The target was an anti-sigma factor antagonist from Coriobacteriales.

Target sequence: MDLSIKTTTDAGASTVTVTGEVDVSNANELREALDAVLGQTPAGISVDLAQVAYIDSTGIGVLVGAATRSADAGVTFAVTNPQPNVRRVLGLLGVEGQLNISD

Starting antibody Fv, with VH and VL each numbered sequentially: VH: QVQLVQSGAEVKKPGASVKVSCKASGYTSIVNDMHWVRQAPGQGLEWMGRIHVFFNKAKYAPRLQDRVTMTRDTSTSTVYMELSSLRSEDTAVYYCARDGFGLFSNFAYWGQGTTVTVSS VL: DVVMTQSPLSLPVTLGQPASISCKSSQSLDDEISIRYFNWFQQRPGQSPRRLIYEVSKRASGVPDRFSGSGSGTDFTLKISRVEAEDVGVYYCMQAASNPATFGQGTRLEIK

Modelled complex:
């Protein structure tokens, strides 16, 4: 499954739009993209999962790691628009608060 | 308490297929992957693949991907591993293993193993 | 594939003495996510494998505190502070950060 990651920045807020499926084989691409955005010291990071039908525990771990590093840097971090199945998985893992889920 | 119970031993001829079941009982979570690992006589462990039960998505070891299929039946809490075009080197004990709670708690529970013997 | 290389492959130990098993990965597990997929397993004679250590250093439930794990990058170590008779078996390291997940060759621990 092809993973596509696009970053846009408007007024200091960065949106990372993820398309496709995230698993152990490509999760590092997502981690690198989030680290690059954080290195630009944005006012905030929003990770848009609207086009993500599947994310495994490795991919979720990448998101949690990014949220943690953002908090350490004083950068707000949120995950937006998770599809229902993905949202349920995030809830069962108990990470919704760390990821500031919104939609 | 999570328990993984596998189907019984099988004897197969070369070229046949085998389908091993792994039934989970006790508390189970939809976010946990089920892995399959095999061990040839006197040898180490070889990971074959995993299936995410909720999403019904499998990832296979590249060396086996043309011959292995993993499926699930959520109504019976059972995962299946099917290996086709069997060869004598597929003789092994086949284990299922399930991840535990949390993001990084891998291979927390193991089944008892299923012996598959491939002989002519 | 990430190759996991254990040493020694055979480890005779006197009861009550420490034991140490090395595992080297052919690729670094250097980010905070990948390193958390490094595990140690014990397989006693005639039994299924049992998880000992996950996330490099976390002991699985029911594992005695004489077992400890450490390491980073490519170099990982399992230590047993005082070997007991029940520790006889084969020990495997494993990474699940890359596809395929891979195990070390195993280290056979015996009481001499």
């Amino acid at each position: 499954m092809d993973l596509s990651i696009k970053t846009t920045t408007d007024a200091g807020a960065s949106t990372v739009t993820v398309t496709g499926e995230v698993d152990v084989s490509n999760a590092n691409e997502l981690r690198e993209a989030l680290d690059a955005v954080l290195g630009q010291t944005p006012a905030g990071i929003s990770v848009d999962l609207a086009q993500v039908a599947y994310i495994d525990s490795t991919g979720i771990g990448v998101l949690v790691g990014a949220a943690t590093r953002s908090a350490d840097a004083g950068v707000t971090f949120a995950v937006t628009n998770p599809q229902p199945n993905v949202r349920r998985v995030l809830g069962l893992l108990g990470v919704e608060g760390q990821l500031n889920i919104s939609d | 308490q999570v328990q993984l119970v596998q189907s019984g031993a099988e004897v197969k001829k070369p070229g046949a297929s085998v389908k091993v079941s792994c039934k989970a009982s006790g508390y189970t979570s939809i976010v946990n992957d089920m892995h399959w690992v095999r061990q040839a006589p006197g040898q180490g462990l070889e990971w074959m693949g995993r299936i995410h039960v909720f999403f019904n998505k499998a990832k296979y070891a590249p060396r086996l991907q043309d011959r292995v299929t993993m499926t699930r039946d959520t109504s019976t809490s059972t995962v299946y591993m099917e290996l086709s075009s069997l060869r004598s080197e597929d003789t092994a004990v086949y284990y299922c293993a399930r991840d535990g709670f949390g993001l990084f708690s891998n291979f927390a529970y193991w089944g008892q193993g299923t012996t598959v013997t491939v002989s002519s | 594939d990430v190759v996991m290389t254990q040493s020694p492959l055979s480890l005779p130990v006197t009861l009550g003495q420490p034991a140490s098993i090395s595992c080297k990965s052919s690729q670094s597990l250097d980010d905070e996510i990948s390193i958390r997929y490094f595990n140690w397993f014990q397989q006693r004679p005639g039994q299924s494998p049992r998880r000992l250590i996950y996330e490099v250093s976390k002991r699985a439930s029911g594992v005695p505190d004489r077992f400890s794990g450490s390491g980073s990058g490519t170099d990982f170590t399992l230590k047993i502070s005082r070997v007991e008779a029940e520790d006889v078996g084969v020990y495997y390291c494993m990474q699940a950060a890359s596809n395929p997940a891979t195990f070390g060759q195993g280290t056979r621990l015996e009481i001499k």

All structures and binding outcomes here were computed, and none was measured.

## Step 1

Versus the starting design, VH V31L/H52L with VL E32T was predicted to bind worse. Neither antibody could be placed reliably on the target, so there were no contacts to explain the difference. The starting design remained the incumbent.

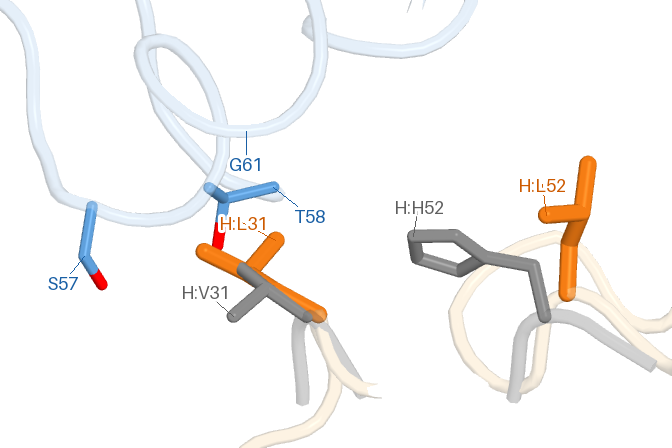
VH V31L/H52L near target Ser57, Thr58 and Gly61, with the old binder laid onto the new pose, old side chains in gray, new ones in orange and target residues in blue. The close-ups each come from a single predicted structure, whose polar contacts are dashed; a bond that most other predictions lack is treated as absent in the text.

## Step 2

The predicted effect of VH F55V with VL A97M/S98W was weaker engagement. These swaps took a ring out of CDR-H2 and added bulk to CDR-L3, but the pose stayed uncertain and offered no explanation. They were dropped.

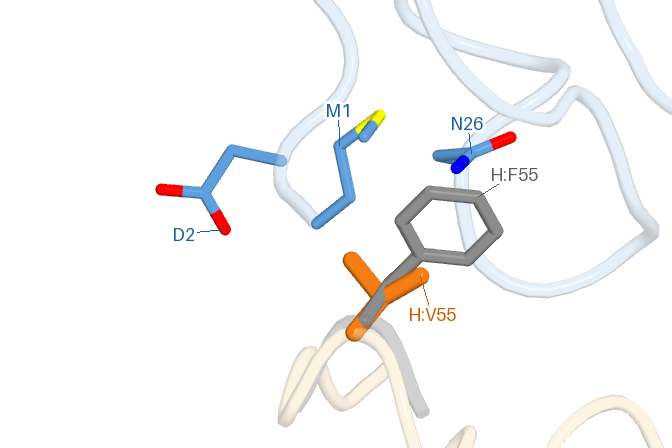
VH F55V with target Met1, Asp2 and Asn26, the old binder laid onto the new pose.

## Step 3

With VH V53P/L103F and VL D31N, the antibody ended up binding far better in the model and became the incumbent. A well-defined pose appeared where there had been none. VH Phe103 lay against target Ser57, Ile60, Gly61 and Val64, all helical residues. Glycine leaves a hollow on a helix surface, which a broad, flat ring could plausibly cover better than a branched leucine.

VL Asn31, now uncharged, rested on target Asn28, while VH Pro53 made no consistent contact and may have shaped its loop instead. The three swaps came together, so none could claim the gain alone.

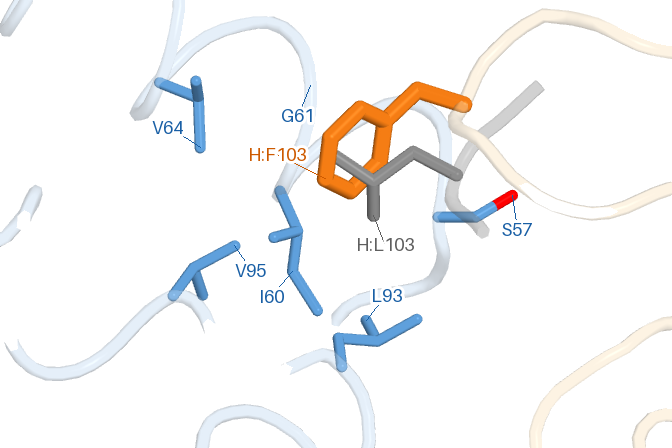
VH L103F among target Ser57, Ile60, Gly61 and Val64.

## Step 4

The computed outcome for VH F103T with VL E32W/A97I was a large loss against the incumbent, and the pose became unreliable. Threonine was probably too small and polar to cover the helix as VH Phe103 had. VL Glu32 had formed a salt bridge with target Arg31, albeit near the like charge of target Asp35, and tryptophan could not supply that pairing. VL Ala97 had only grazed target Val24.

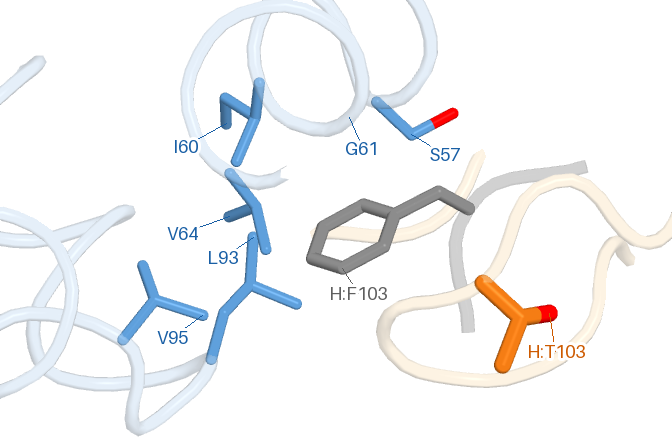
VH F103T beside target Ser57, Ile60, Gly61 and Val64.

## Step 5

Versus the incumbent, VH H52M/F55I with VL N31G was predicted to bind far worse. VH His52 and Phe55 had both leaned on target Tyr54, and the phenylalanine had also reached target Asn85, Val86 and Val89. Aliphatic replacements may have matched the tyrosine less well, while glycine removed the VL side chain next to target Asn28. No trustworthy pose remained to check either idea.

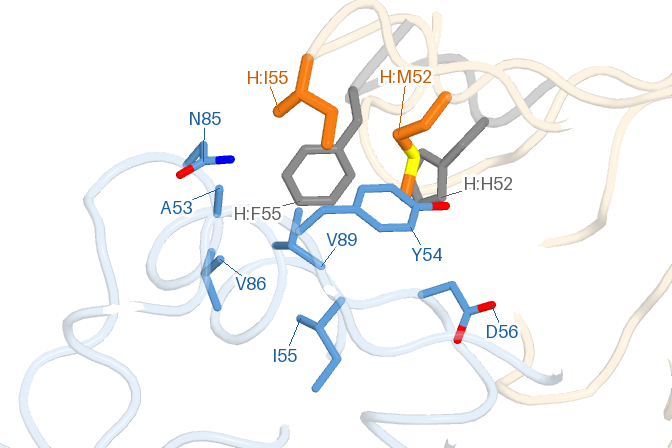
VH H52M/F55I with target Tyr54, Asp56, Asn85, Val86 and Val89.

## Step 6

VH F55Y/F104V with VL N31Y sharply reduced predicted engagement and left the placement uncertain. The first swap added a hydroxyl to a ring that had sat against target Tyr54, Val86 and Val89, possibly an awkward place for a polar group. The second removed the ring covering target Thr58 and Gly61, and the third put a much larger residue at the contact with target Asn28. Any of these could have done the damage.

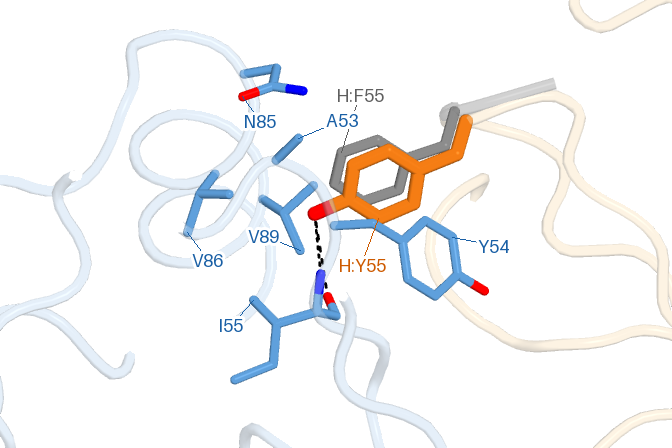
VH F55Y next to target Tyr54, Asn85, Val86 and Val89.

## Step 7

As for VH F103I with VL N31D/Y37H, the antibody was expected to bind far worse, and it had no settled pose. Isoleucine kept VH position 103 hydrophobic but lacked the flat face that had lain over target Gly61. VL Tyr37 had contacted target Val24 and hydrogen-bonded to target Thr58, which the shorter histidine might not reach. The returning charge at VL position 31 further blurred the cause.

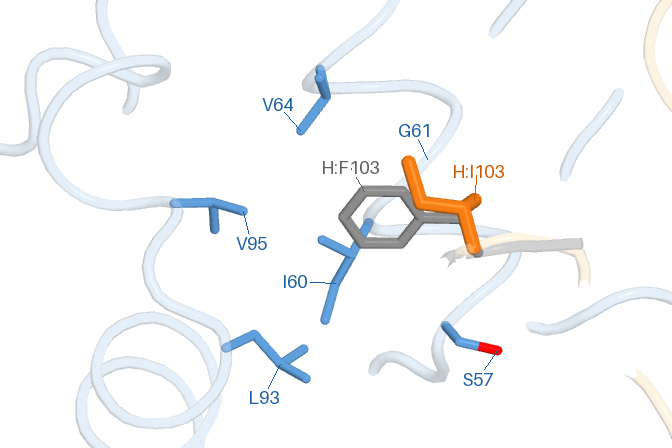
VH F103I with target Ser57, Ile60, Gly61 and Val64.

## Step 8

The modelled result of VH I30V/R50G/F54Y was a large loss, though the pose stayed readable. VH Tyr54 kept the phenylalanine's contacts with target Asn85, Arg88 and Val89. VH Val30, however, only brushed target Leu92, where isoleucine had packed, and VH Gly50 gave up the arginine's glancing contact with target Asp23 and Val24.

Elsewhere, VH Lys59 lost its salt bridge to target Asp23, and VH Phe104 came off target Gly61. New hydrogen bonds from the VH Phe103 backbone to target Ser57 and Thr58 apparently did not compensate, nor did separating VH Asp33 from the like-charged target Asp56.

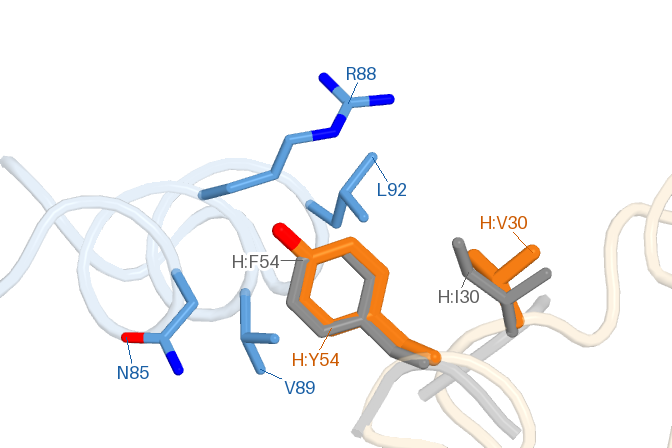
VH I30V/F54Y alongside target Asn85, Arg88, Val89 and Leu92.

## Step 9

Compared with the incumbent, VH F103L with VL N31D/Y37L was predicted to bind far worse, with no dependable pose. This undid the two step 3 swaps that touched the target, at the Gly61 helix and at Asn28, and removed the VL tyrosine that had hydrogen-bonded to target Thr58. VH Pro53 was still present, so it was not enough to hold the pose in this background.

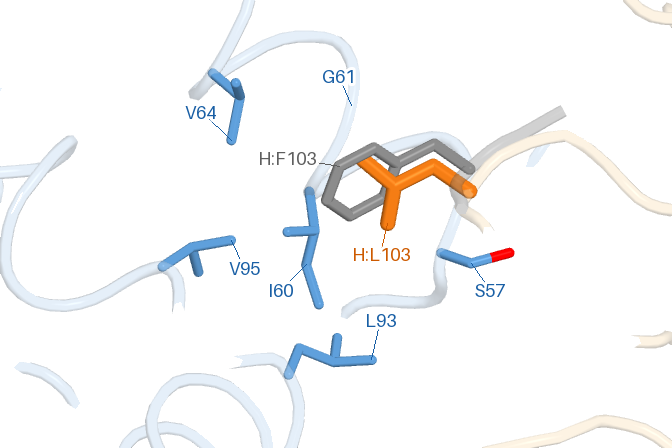
VH F103L near target Ser57, Ile60, Gly61 and Val64.

## Step 10

The computed effect of VH I30V/R50Y/F103P was much weaker engagement, and the antibody could no longer be placed with confidence. Proline removed the ring that had spanned target Ser57 to Val64 and may also have bent CDR-H3. The other swaps shortened the side chain on target Leu92 and removed a positive charge near target Asp23, as had happened in step 8.

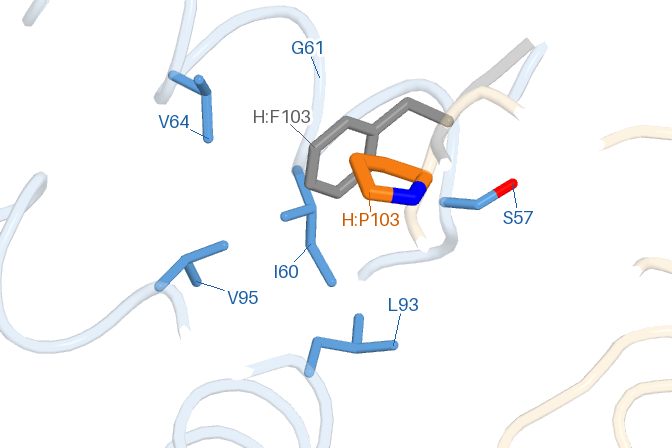
VH F103P beside target Ser57, Ile60, Gly61 and Val64.

## Step 11

With VH F55D/F104Y and VL I33Q, predicted binding ended up far worse, and the pose was ill defined. Aspartate put a charge where VH Phe55 had met target Tyr54, Val86 and Val89, probably a poor match for so nonpolar a patch. The other swaps also added polarity, at the VH contact with target Thr58 and Gly61 and at the VL contact with target Asn28, Arg31 and Val62.

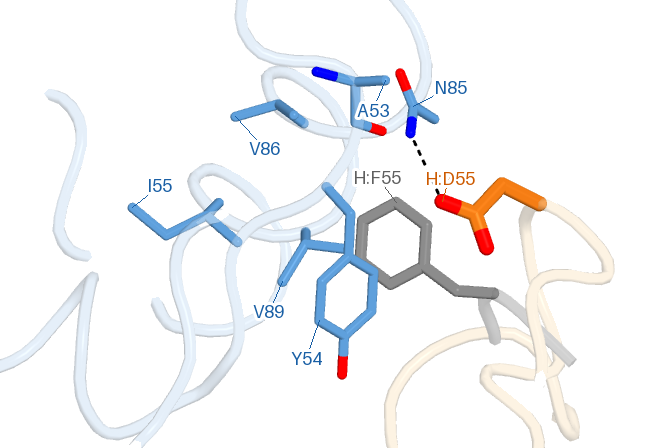
VH F55D with target Tyr54, Asn85, Val86 and Val89.

## Step 12

The predicted outcome for VH R50K/F103T with VL I33T was a large loss, again without a credible pose. Lysine preserved the charge near target Asp23, so suspicion fell more on the two threonines. They offered less nonpolar surface than VH Phe103 had presented to target Ile60 and Val64, or VL Ile33 to target Val62.

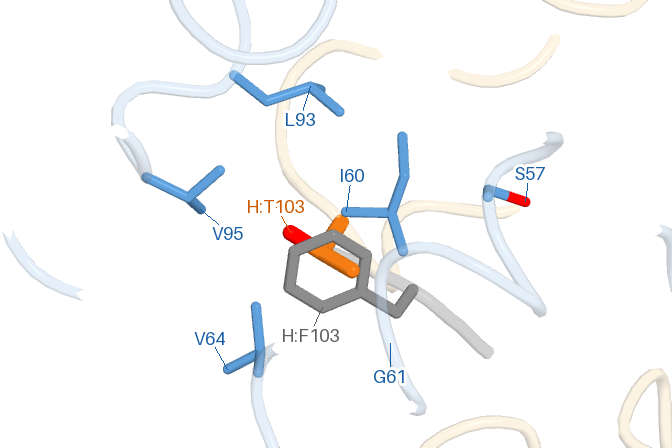
VH F103T among target Ile60, Gly61, Val64, Leu93 and Val95.

## Step 13

Versus the incumbent, VL I33V/Y37Q/A96G was predicted to bind better, and all three swaps were carried forward. VL Val33 kept the isoleucine's contacts with target Asn28 and Arg31 but exchanged target Val62 for Ala27. VL Gln37 stayed on target Val24 while losing the tyrosine's contact and hydrogen bond with target Thr58. VL Gly96, like the alanine, only grazed target Val24.

Every swap made a side chain smaller, which may have let the Fv settle more comfortably, though the contacts did not clearly explain the gain. The tyrosine's hydrogen bond was dispensable, at least in this combination.

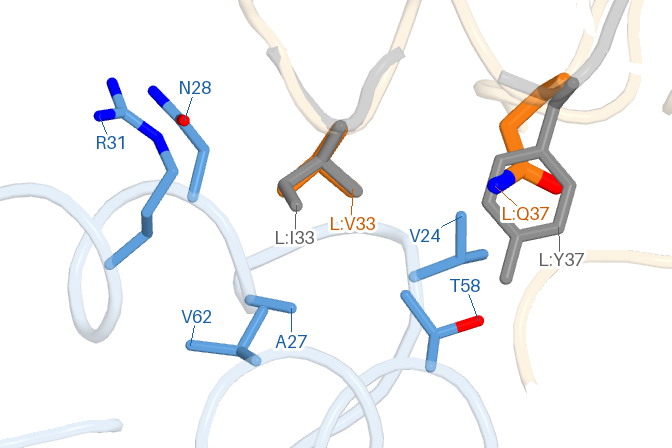
VL I33V/Y37Q with target Val24, Ala27, Asn28, Arg31, Thr58 and Val62.

## Step 14

VH T28I/F107L with VL V56T greatly reduced modelled engagement relative to the new incumbent. None of these positions touched the target consistently before or after, so the effect was presumably indirect, perhaps through loop support. VL Glu32 lost its packing and salt bridge with target Arg31. VH Phe103 traded packing against target Ser57 for Leu93 and gained backbone hydrogen bonds to target Ser57 and Thr58, which again accompanied a loss.

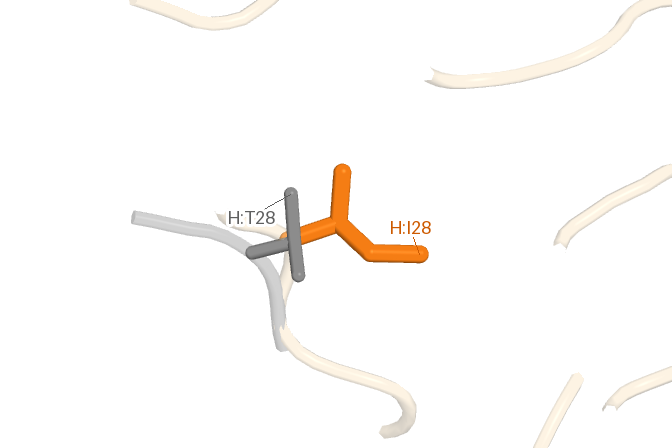
VH T28I, with no target residue close enough to be drawn.

## Step 15

As for VH N106Q with VL I35P/N99L, the antibody was expected to bind worse. None of the original residues had made lasting contact, whereas VL Leu99 now rested on target Val24 and VH Gln106 just reached it. VL Pro35 stayed off the target but may have disturbed CDR-L1, since VL Val33 lost target Ala27. The added contacts, including a VH Phe103 backbone hydrogen bond to target Ser57, left the loss poorly explained.

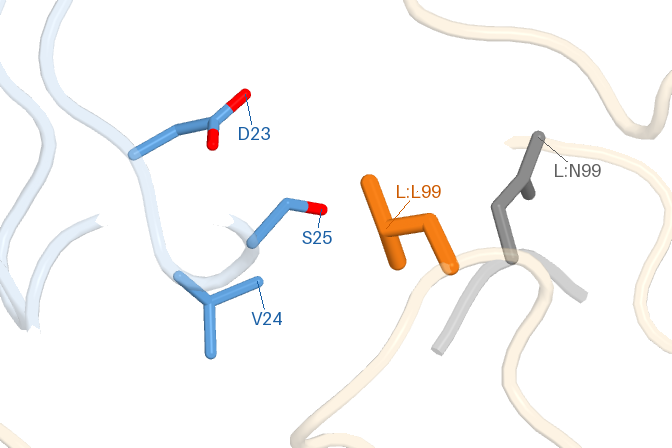
VL N99L near target Asp23, Val24 and Ser25.

## Step 16

The computed outcome for VH D99E with VL N31D/Q37L was a loss against the incumbent. VH Glu99 hydrogen-bonded to target Ser57, which the shorter aspartate had not reached. VL Asp31 stayed on target Asn28 and added a hydrogen bond, and VL Leu37 kept the contact with target Val24. The cost of stripping water from two carboxylates may have outweighed the new bonds.

Step 9 had also carried VL Asp31 and Leu37, but lacked VH Phe103 and lost its pose. That pointed to the ring as an anchor, although the two designs differed elsewhere too.

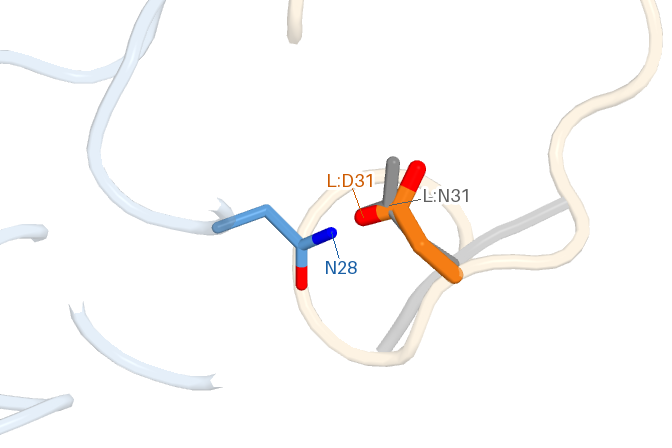
VL N31D beside target Asn28.

## The resulting design

The best design came from step 13 and carried VH V53P/L103F with VL D31N/I33V/Y37Q/A96G. It had a confidently modelled interface and was predicted to bind far better than the start.

Final sequence: VH: QVQLVQSGAEVKKPGASVKVSCKASGYTSIVNDMHWVRQAPGQGLEWMGRIHPFFNKAKYAPRLQDRVTMTRDTSTSTVYMELSSLRSEDTAVYYCARDGFGFFSNFAYWGQGTTVTVSS VL: DVVMTQSPLSLPVTLGQPASISCKSSQSLDNEVSIRQFNWFQQRPGQSPRRLIYEVSKRASGVPDRFSGSGSGTDFTLKISRVEAEDVGVYYCMQGASNPATFGQGTRLEIK

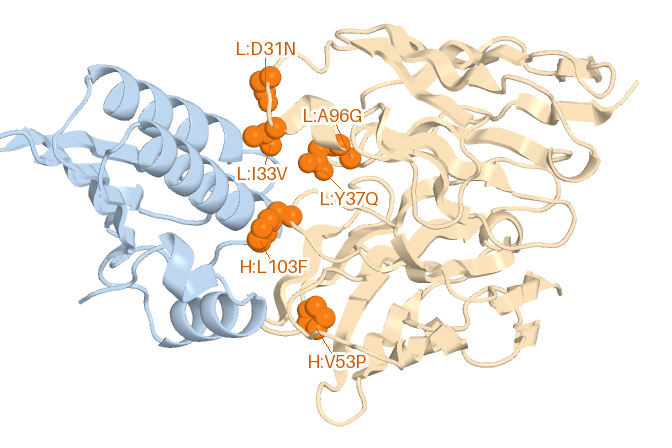
The whole final complex, with the target in pale blue, the binder in pale orange and side chains that differ from the start as orange spheres.

## What the predictions favored

The predictions favored aromatic rings on the target helix around Gly61, with VH Phe103 reaching target Ile60, Val64 and Val95, and VH Phe104 covering target Thr58. Every design with another residue at VH position 103 lacked a reliable pose, though that swap was never made alone. A second, largely hydrophobic patch set VH Phe54 and Phe55 on the target helix bearing Asn85 and Val89, VH Ile30 and Val31 on target Leu92, and VH His52 on target Tyr54.

Around this core, the favored design paired charges: VH Arg50 and Lys59 with target Asp23, VH Lys57 with target Glu21, and VL Glu32 with target Arg31. Modest, neutral side chains suited the target surface from Val24 to Arg31, as VL Asn31, Val33 and Gln37 illustrated.

The predictions disfavored combinations that shrank the core side chains or made them polar, broke the salt bridges, or restored aspartate at VL position 31. Positions away from the target were not automatically safe to change, and extra hydrogen bonds were no guarantee of better predicted binding.